# A helical minibinder against a DUF3219 family protein

The surface covered by the binder comprised a helical face, neighbouring strands and adjoining loops of a DUF3219 family protein from Bacillales. The binder was a 93-residue miniprotein that approached this site with its third helix.

Target sequence: MLQTDTHPTEVLLDHITIQAFNFTARTLKDEANGSERHLIGFDFVVAGPEQYHDITVHLYKQVFEVSVPSRQLSFTGTIHNYSTSIPKMTTGNDTVDFRLELIEKKA

Starting binder sequence: SAALQQMVDLYNQFDRQRQDFQRQLEELKRQGASKAEIEAVKKQARDAADAAAKAIDDILKNNPGDKDRSYIFWIAEIVGFGIHQAFQILINN

Co-folded model of the target and the binder:
Amino acid sequence: MLQTDTHPTEVLLDHITIQAFNFTARTLKDEANGSERHLIGFDFVVAGPEQYHDITVHLYKQVFEVSVPSRQLSFTGTIHNYSTSIPKMTTGNDTVDFRLELIEKKA
Amino acid sequence: SAALQQMVDLYNQFDRQRQDFQRQLEELKRQGASKAEIEAVKKQARDAADAAAKAIDDILKNNPGDKDRSYIFWIAEIVGFGIHQAFQILINN
């Protein structure tokens, strides 16, 4: 994708749609067989405990079918890295900031 | 809010343990340690993750009259999932 734009990136984990920002994608080369693995990273925001619960129940899966239509990316991946904020009572906004990195599964 | 502080402290304690397990695993791999030695450290990490998860349950049980109960349950879910994911990443790397 050569287009520069500020629109959020849609990332699908199986049937769950995530509106992602700060999206990155790279290809890692496997030295053993020369094959390439996708590694993507992105941020997203979850508003409230119900949305948090729904996404995390899904994230407990071992493996995801990952799709990023705007980048024409599709692969089977697992969680490579994970972090979240802790929501604060003082903000009145019950949001959690997520950072996820997903890596393509290889044999 | 005592429950909240206890959960935050618990997560930070577990994350320090996780980082220590990570260093141990990296050193064992560098030394060419056996699969059995590496698996023993992974088991210790699992036991630590299980203990942290139980501690969350204990915090909730010991603080039944805390105001903001829905917020406290949400933080418990966040901390519990964080422990789970940190452990999964540790054993899969």

All structures and outcomes described here are model predictions, and none was observed experimentally. Each trial introduced mutations into the best binder so far, called the reference, which was initially the starting design.

## 1. Tyr71Lys + Glu77Ala

With Tyr71Lys + Glu77Ala, the predicted interface was far worse than that of the reference. Tyr71 had lain against target Pro87 and Met89, hydrogen bonding to the Pro87 backbone, while Glu77 had touched target Tyr52 and His53 and hydrogen bonded to the latter. The mutant could not be placed reliably, perhaps because an aromatic ring and a carboxylate were lost together.

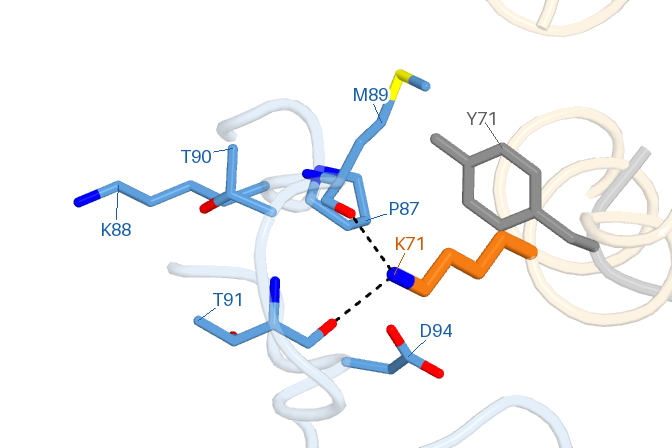
Tyr71Lys near target Pro87, Met89 and Asp94, with the old side chain gray, the new one orange and target residues blue. Dashes in these pictures mark polar contacts in a single prediction; only those that persist from model to model count as bonds in the text.

## 2. Asp68Trp + Asn93Ser

Asp68Trp + Asn93Ser was expected to lower affinity. Both positions lay in binder loops. Asp68 had rested on target Met89, which the larger tryptophan only grazed, and Ser93 lost the faint contact of Asn93 with target His80. Binder Gln85 gained a contact with target Ile79, but the added loop bulk apparently found little to cover.

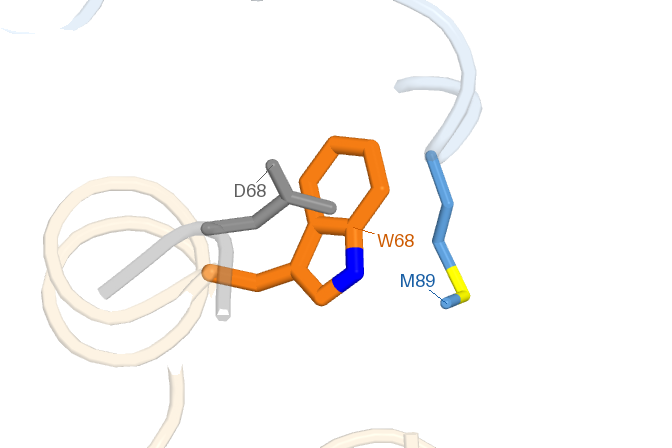
Asp68Trp beside target Met89.

## 3. His84Phe + Ile89Arg

The binder carrying His84Phe + Ile89Arg fell far short of the reference in prediction. Phe84 still met target Tyr60, as histidine had. Arg89 exchanged the packing of isoleucine on target His80 and Asn81 for a hydrogen bond to Asn81, possibly a poor trade on an exposed strand where water competes for polar groups.

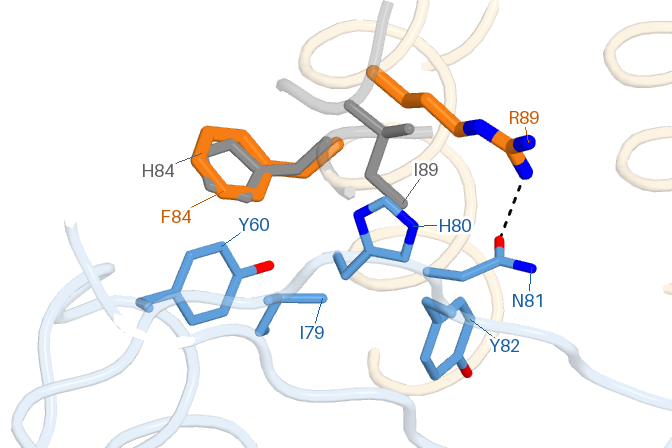
Ile89Arg and His84Phe with target Tyr60, His80 and Asn81.

## 4. Phe81Met + Asn93Val

The interface formed with Phe81Met + Asn93Val was likely much poorer than that of the reference. No dependable binding arrangement emerged. Phe81 had spanned target Thr56, Leu59, Tyr60 and Tyr82, whereas Asn93 had merely brushed target His80. The likelier cause was therefore the replacement of a broad, rigid ring by a flexible chain.

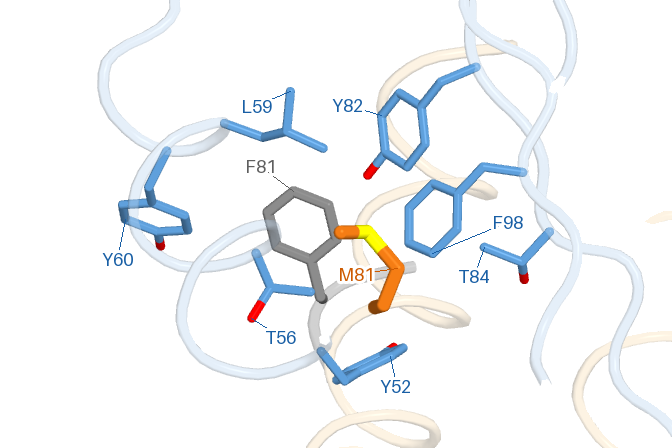
Phe81Met among target Thr56, Leu59, Tyr60 and Tyr82.

## 5. Trp74Tyr + Glu77Gln

Trp74Tyr + Glu77Gln was predicted to weaken binding. Tyrosine preserved the contacts of tryptophan with target Gly48, Pro49, Tyr52, Pro87 and Val96, and replaced packing on Asp94 with a hydrogen bond to its backbone. Gln77 stayed against target Tyr52 but lost His53 altogether. Either the smaller ring or the neutralized carboxylate could have been responsible.

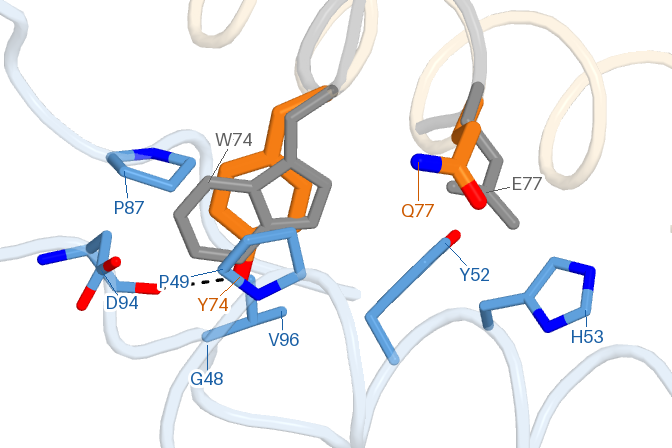
Trp74Tyr and Glu77Gln with target Pro49, Tyr52, His53 and Asp94.

## 6. Glu77Asp + Ile78Met

When Glu77Asp + Ile78Met was assessed, the modelled binder outperformed the reference. The shorter Asp77 no longer packed on target His53, but retained the hydrogen bond and the contact with Tyr52. Met78, like isoleucine, lay against target Tyr52 and Pro87.

The wider change was in the first helix of the binder: Leu4 now reached target Met89, Val8 met target Ile86, and Tyr11 hydrogen bonded to target Thr84. Meanwhile, binder Tyr71 released target Pro87, and binder Ile89 left target Asn81. Unbranched methionine may have let the binder settle differently, although its effect was not isolated. This design became the reference.

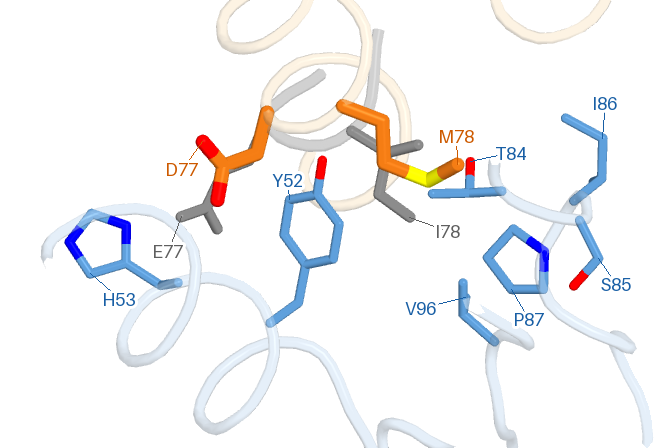
Ile78Met and Glu77Asp with target Tyr52, His53 and Pro87.

## 7. His84Leu + Gln85Ile

His84Leu + Gln85Ile gave a computed interface far inferior to that of the reference. Leu84 remained on target Tyr60, Ile85 added target Ile79 to the existing contact with Tyr82, and binder Phe81 reached target Phe98. These gains did not explain the outcome. Polar side chains may simply have suited this edge of the site better.

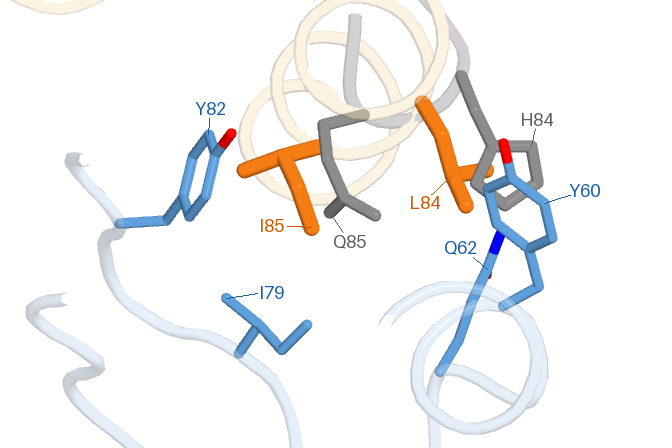
Gln85Ile and His84Leu with target Tyr60, Ile79 and Tyr82.

## 8. Tyr11Phe + Asp77Glu

Tyr11Phe + Asp77Glu was expected to raise affinity. Phe11, in the first helix, gave up the hydrogen bond to target Thr84 but stayed on Ile86, a nonpolar partner well suited to a bare ring. The restored Glu77 was long enough both to pack on target His53 and to hydrogen bond to it, while still touching Tyr52.

Binder Met78 also reached target Val96, and the backbone of binder Gly82 hydrogen bonded to target Tyr82, although binder Trp74 lost a contact with target Thr95. The benefit could not be assigned to either mutation, and both were carried into the new reference.

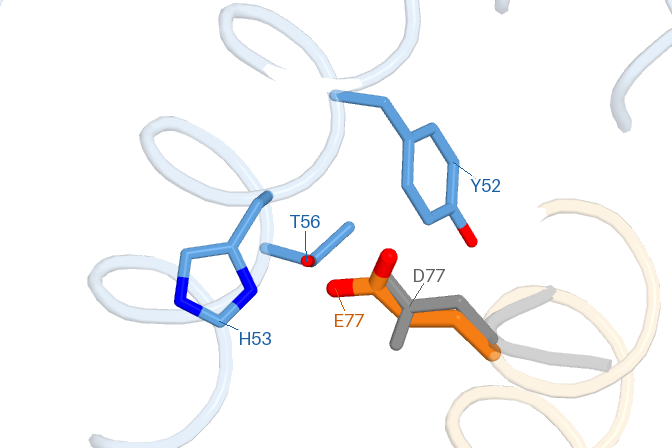
Asp77Glu beside target Tyr52, His53 and Thr56.

## 9. Val8Ala + Ile75His

With Val8Ala + Ile75His, the binder was predicted to underperform the reference by a wide margin. Its position on the target became uncertain. Val8 had covered target Ile86, and Ile75 the adjacent Pro87. Shortening one side chain and making the other polar probably loosened the hold on this hydrophobic loop.

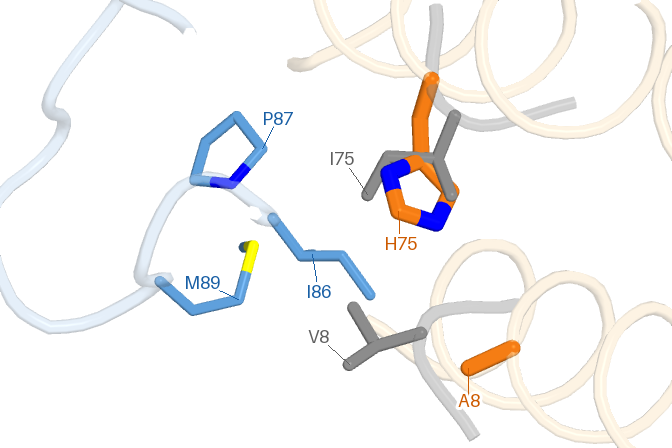
Ile75His and Val8Ala near target Ile86, Pro87 and Met89.

## 10. Phe73Lys + Met78Ile

After Phe73Lys + Met78Ile, the interface was likely far worse than in the reference. Neither residue at position 73 made lasting contact with the target. Ile78 kept target Tyr52 and Pro87 but lost Val96. Binder Tyr71 returned to target Pro87, while binder Leu4, Val8 and Phe11 lost their target contacts. This reversed much of the shift in trial 6, supporting a role for methionine, though Lys73 might also have disturbed the binder's fold.

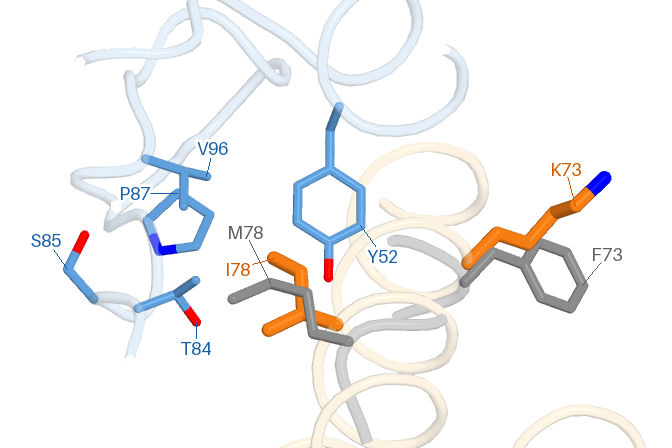
Met78Ile and Phe73Lys, shown with target Tyr52, Pro87 and Val96.

## 11. Arg18Gln + Glu26Lys

Arg18Gln + Glu26Lys, both in the first helix, was expected to reduce affinity sharply. Arg18 had lain on target Tyr82 and hydrogen bonded to its backbone, and Glu26 had skimmed target His80. Neither replacement held a contact. The hydrogen bonds from binder Gln19 to target Asn81 and Tyr82, and from binder Gln22 to target His80, also vanished, suggesting an interdependent polar network along the strand.

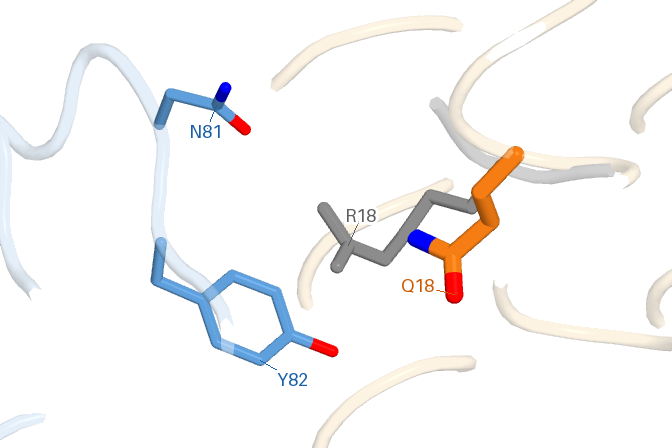
Arg18Gln beside target Asn81 and Tyr82.

## 12. Arg18Trp + Met78Leu

In the model, the binder with Arg18Trp + Met78Leu performed far below the reference. No trustworthy complex was obtained. Tryptophan may have lacked the flexible reach of arginine toward the backbone of target Tyr82, and branched leucine may have fitted poorly where methionine had lain among target Tyr52, Pro87 and Val96.

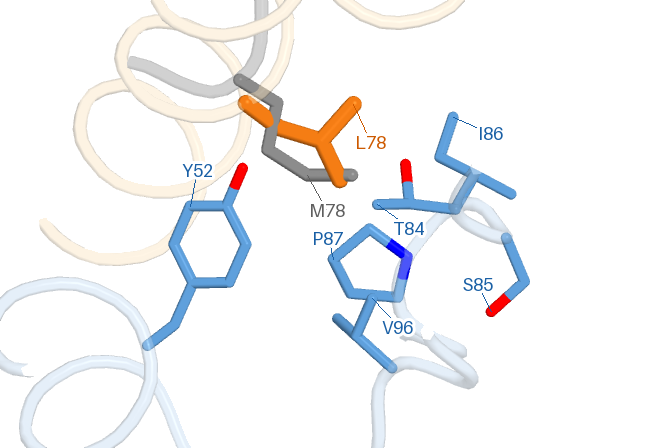
Met78Leu among target Tyr52, Pro87 and Val96.

## 13. Phe11Leu + Tyr71Arg

The predicted interface for Phe11Leu + Tyr71Arg was much worse than that of the reference. Phe11 had covered target Ile86, and Tyr71 had packed on target Met89 and Asp94, hydrogen bonding to the aspartate. Arginine could in principle have paired with that acid, yet no secure placement was found, possibly because both rings were gone.

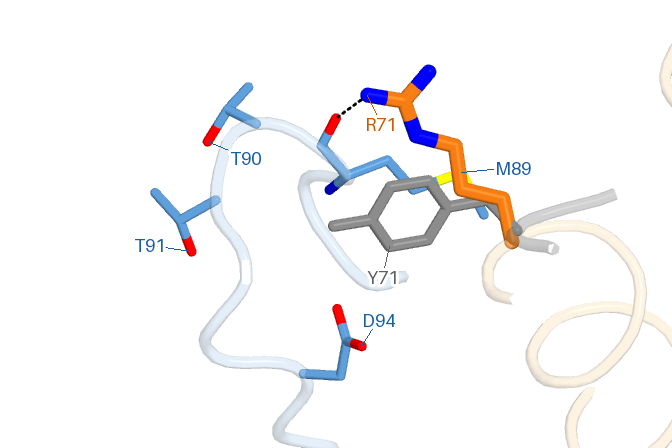
Tyr71Arg near target Met89 and Asp94.

## 14. Phe11Val + Glu77Val

Phe11Val + Glu77Val was predicted to weaken binding greatly. The docking geometry was left unresolved. Valine offered less surface than Phe11 for target Ile86, and could not replace the hydrogen bond from Glu77 to target His53. Its low helical propensity may have added a cost at both positions.

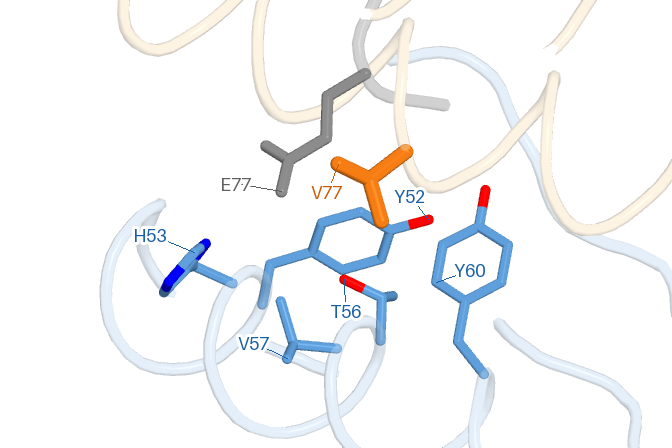
Glu77Val beside target Tyr52, His53 and Thr56.

## 15. Tyr71Thr + Trp74Ala

On assessment of Tyr71Thr + Trp74Ala, the modelled binder trailed the reference badly. Thr71 retained target Met89 but lost Asp94. Ala74 touched only target Pro49, whereas tryptophan had also covered Gly48, Tyr52, Pro87, Asp94 and Val96. Binder Arg18 and Gln19 lost their hydrogen bonds to the target strand too, suggesting that the rings had helped position the whole binder.

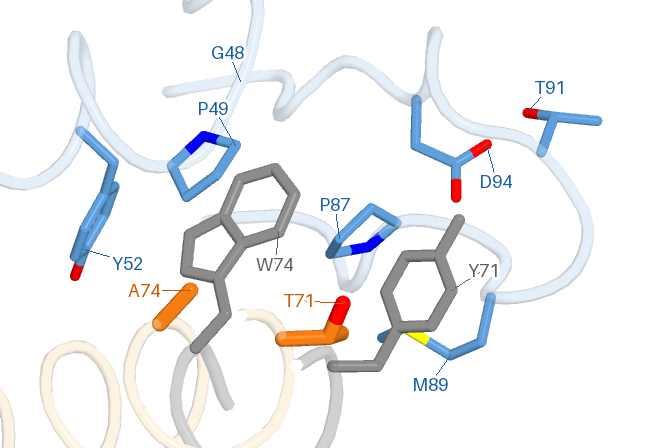
Trp74Ala and Tyr71Thr with target Pro49, Tyr52, Pro87, Met89 and Asp94.

## 16. Phe81Met + Gln85Val

With Phe81Met + Gln85Val, the interface was likely far poorer than that of the reference. As in trial 4, a Met81 variant had no well-defined placement. The repetition pointed to the lost ring against target Thr56, Leu59, Tyr60 and Tyr82, although replacing Gln85, which also lay on Tyr82, may have contributed.

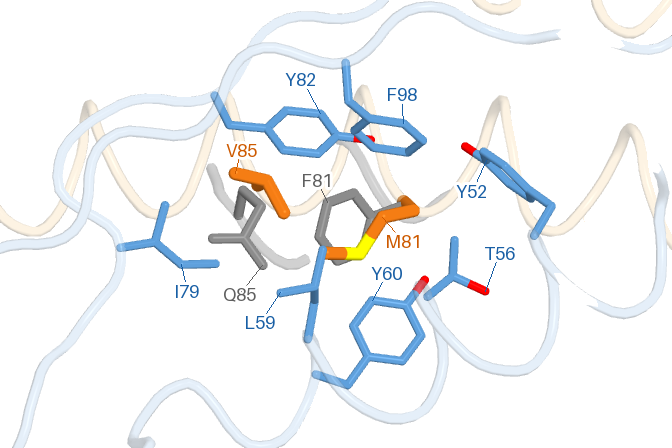
Phe81Met and Gln85Val with target Leu59, Tyr60 and Tyr82.

## 17. Gln22Ser + Trp74Glu

Gln22Ser + Trp74Glu was expected to lower affinity severely. The complex could not be modelled with confidence. Serine was probably too short to preserve the hydrogen bond from Gln22 to the backbone of target His80. Glutamate would have put a negative charge in the largely nonpolar tryptophan site, close to target Asp94.

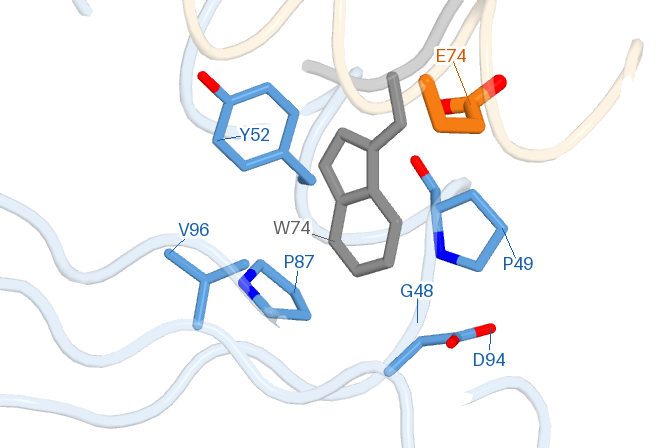
Trp74Glu among target Pro49, Tyr52, Pro87, Asp94 and Val96.

## 18. Phe11Trp + Met78Ala

The binder bearing Phe11Trp + Met78Ala was computed to underperform the reference greatly. It adopted no reliable orientation. Tryptophan may have crowded target Ile86, where phenylalanine had fitted, while alanine probably left a gap among target Tyr52, Pro87 and Val96.

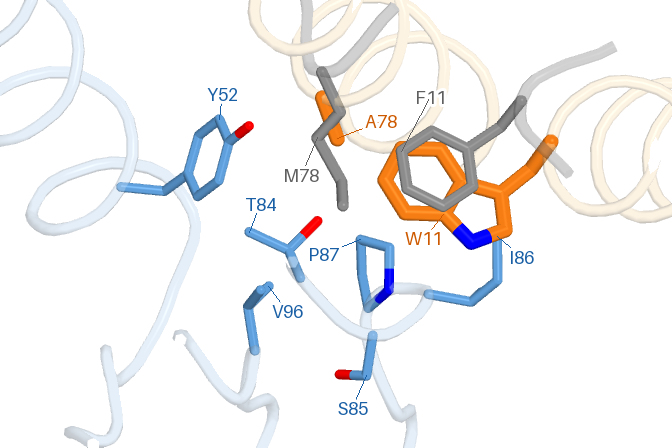
Met78Ala and Phe11Trp with target Tyr52, Ile86, Pro87 and Val96.

## The resulting design

The best design was that of trial 8, which had a confidently modelled interface and was predicted to be far better than the start. Because position 77 had returned to glutamate, the net change was only Tyr11Phe + Ile78Met.

Final binder sequence: SAALQQMVDLFNQFDRQRQDFQRQLEELKRQGASKAEIEAVKKQARDAADAAAKAIDDILKNNPGDKDRSYIFWIAEMVGFGIHQAFQILINN

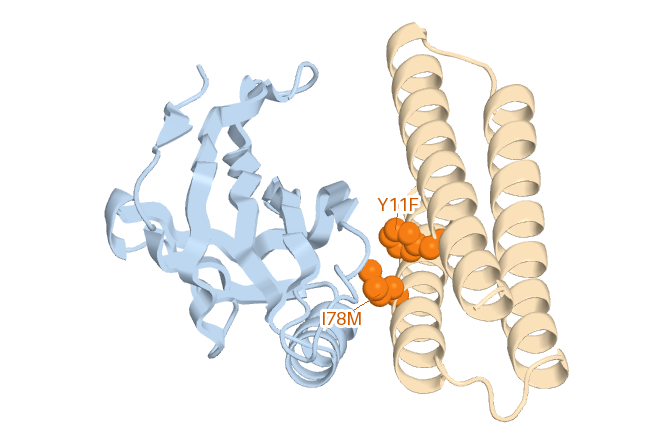
The final complex, with the target pale blue, the binder pale orange and side chains differing from the start as orange spheres.

## What the predictions favored

Since mutations came in pairs, each positional preference remained an inference. The predictions favored an aromatic core on the binder's third helix: Trp74 against target Pro49, Tyr52 and Pro87, Phe81 against target Leu59, Tyr60 and Tyr82, and Tyr71 against target Met89 and Asp94. Between these, they favored flexible, unbranched Met78 reaching target Val96, and an acid at position 77 for target His53, with glutamate making the fuller contact.

The target loop from Ile86 to Met89 was best covered by the nonpolar binder residues Leu4, Val8, Phe11 and Ile75. The target strand from His80 to Tyr82 suited long hydrogen-bond donors, supplied by binder Arg18, Gln19 and Gln22.

The predictions argued against shrinking or charging the aromatic residues, removing the carboxylate at position 77, or shortening or branching Met78. They also disfavored hydrophobic replacements for binder His84 and Gln85, even when these brought additional contacts.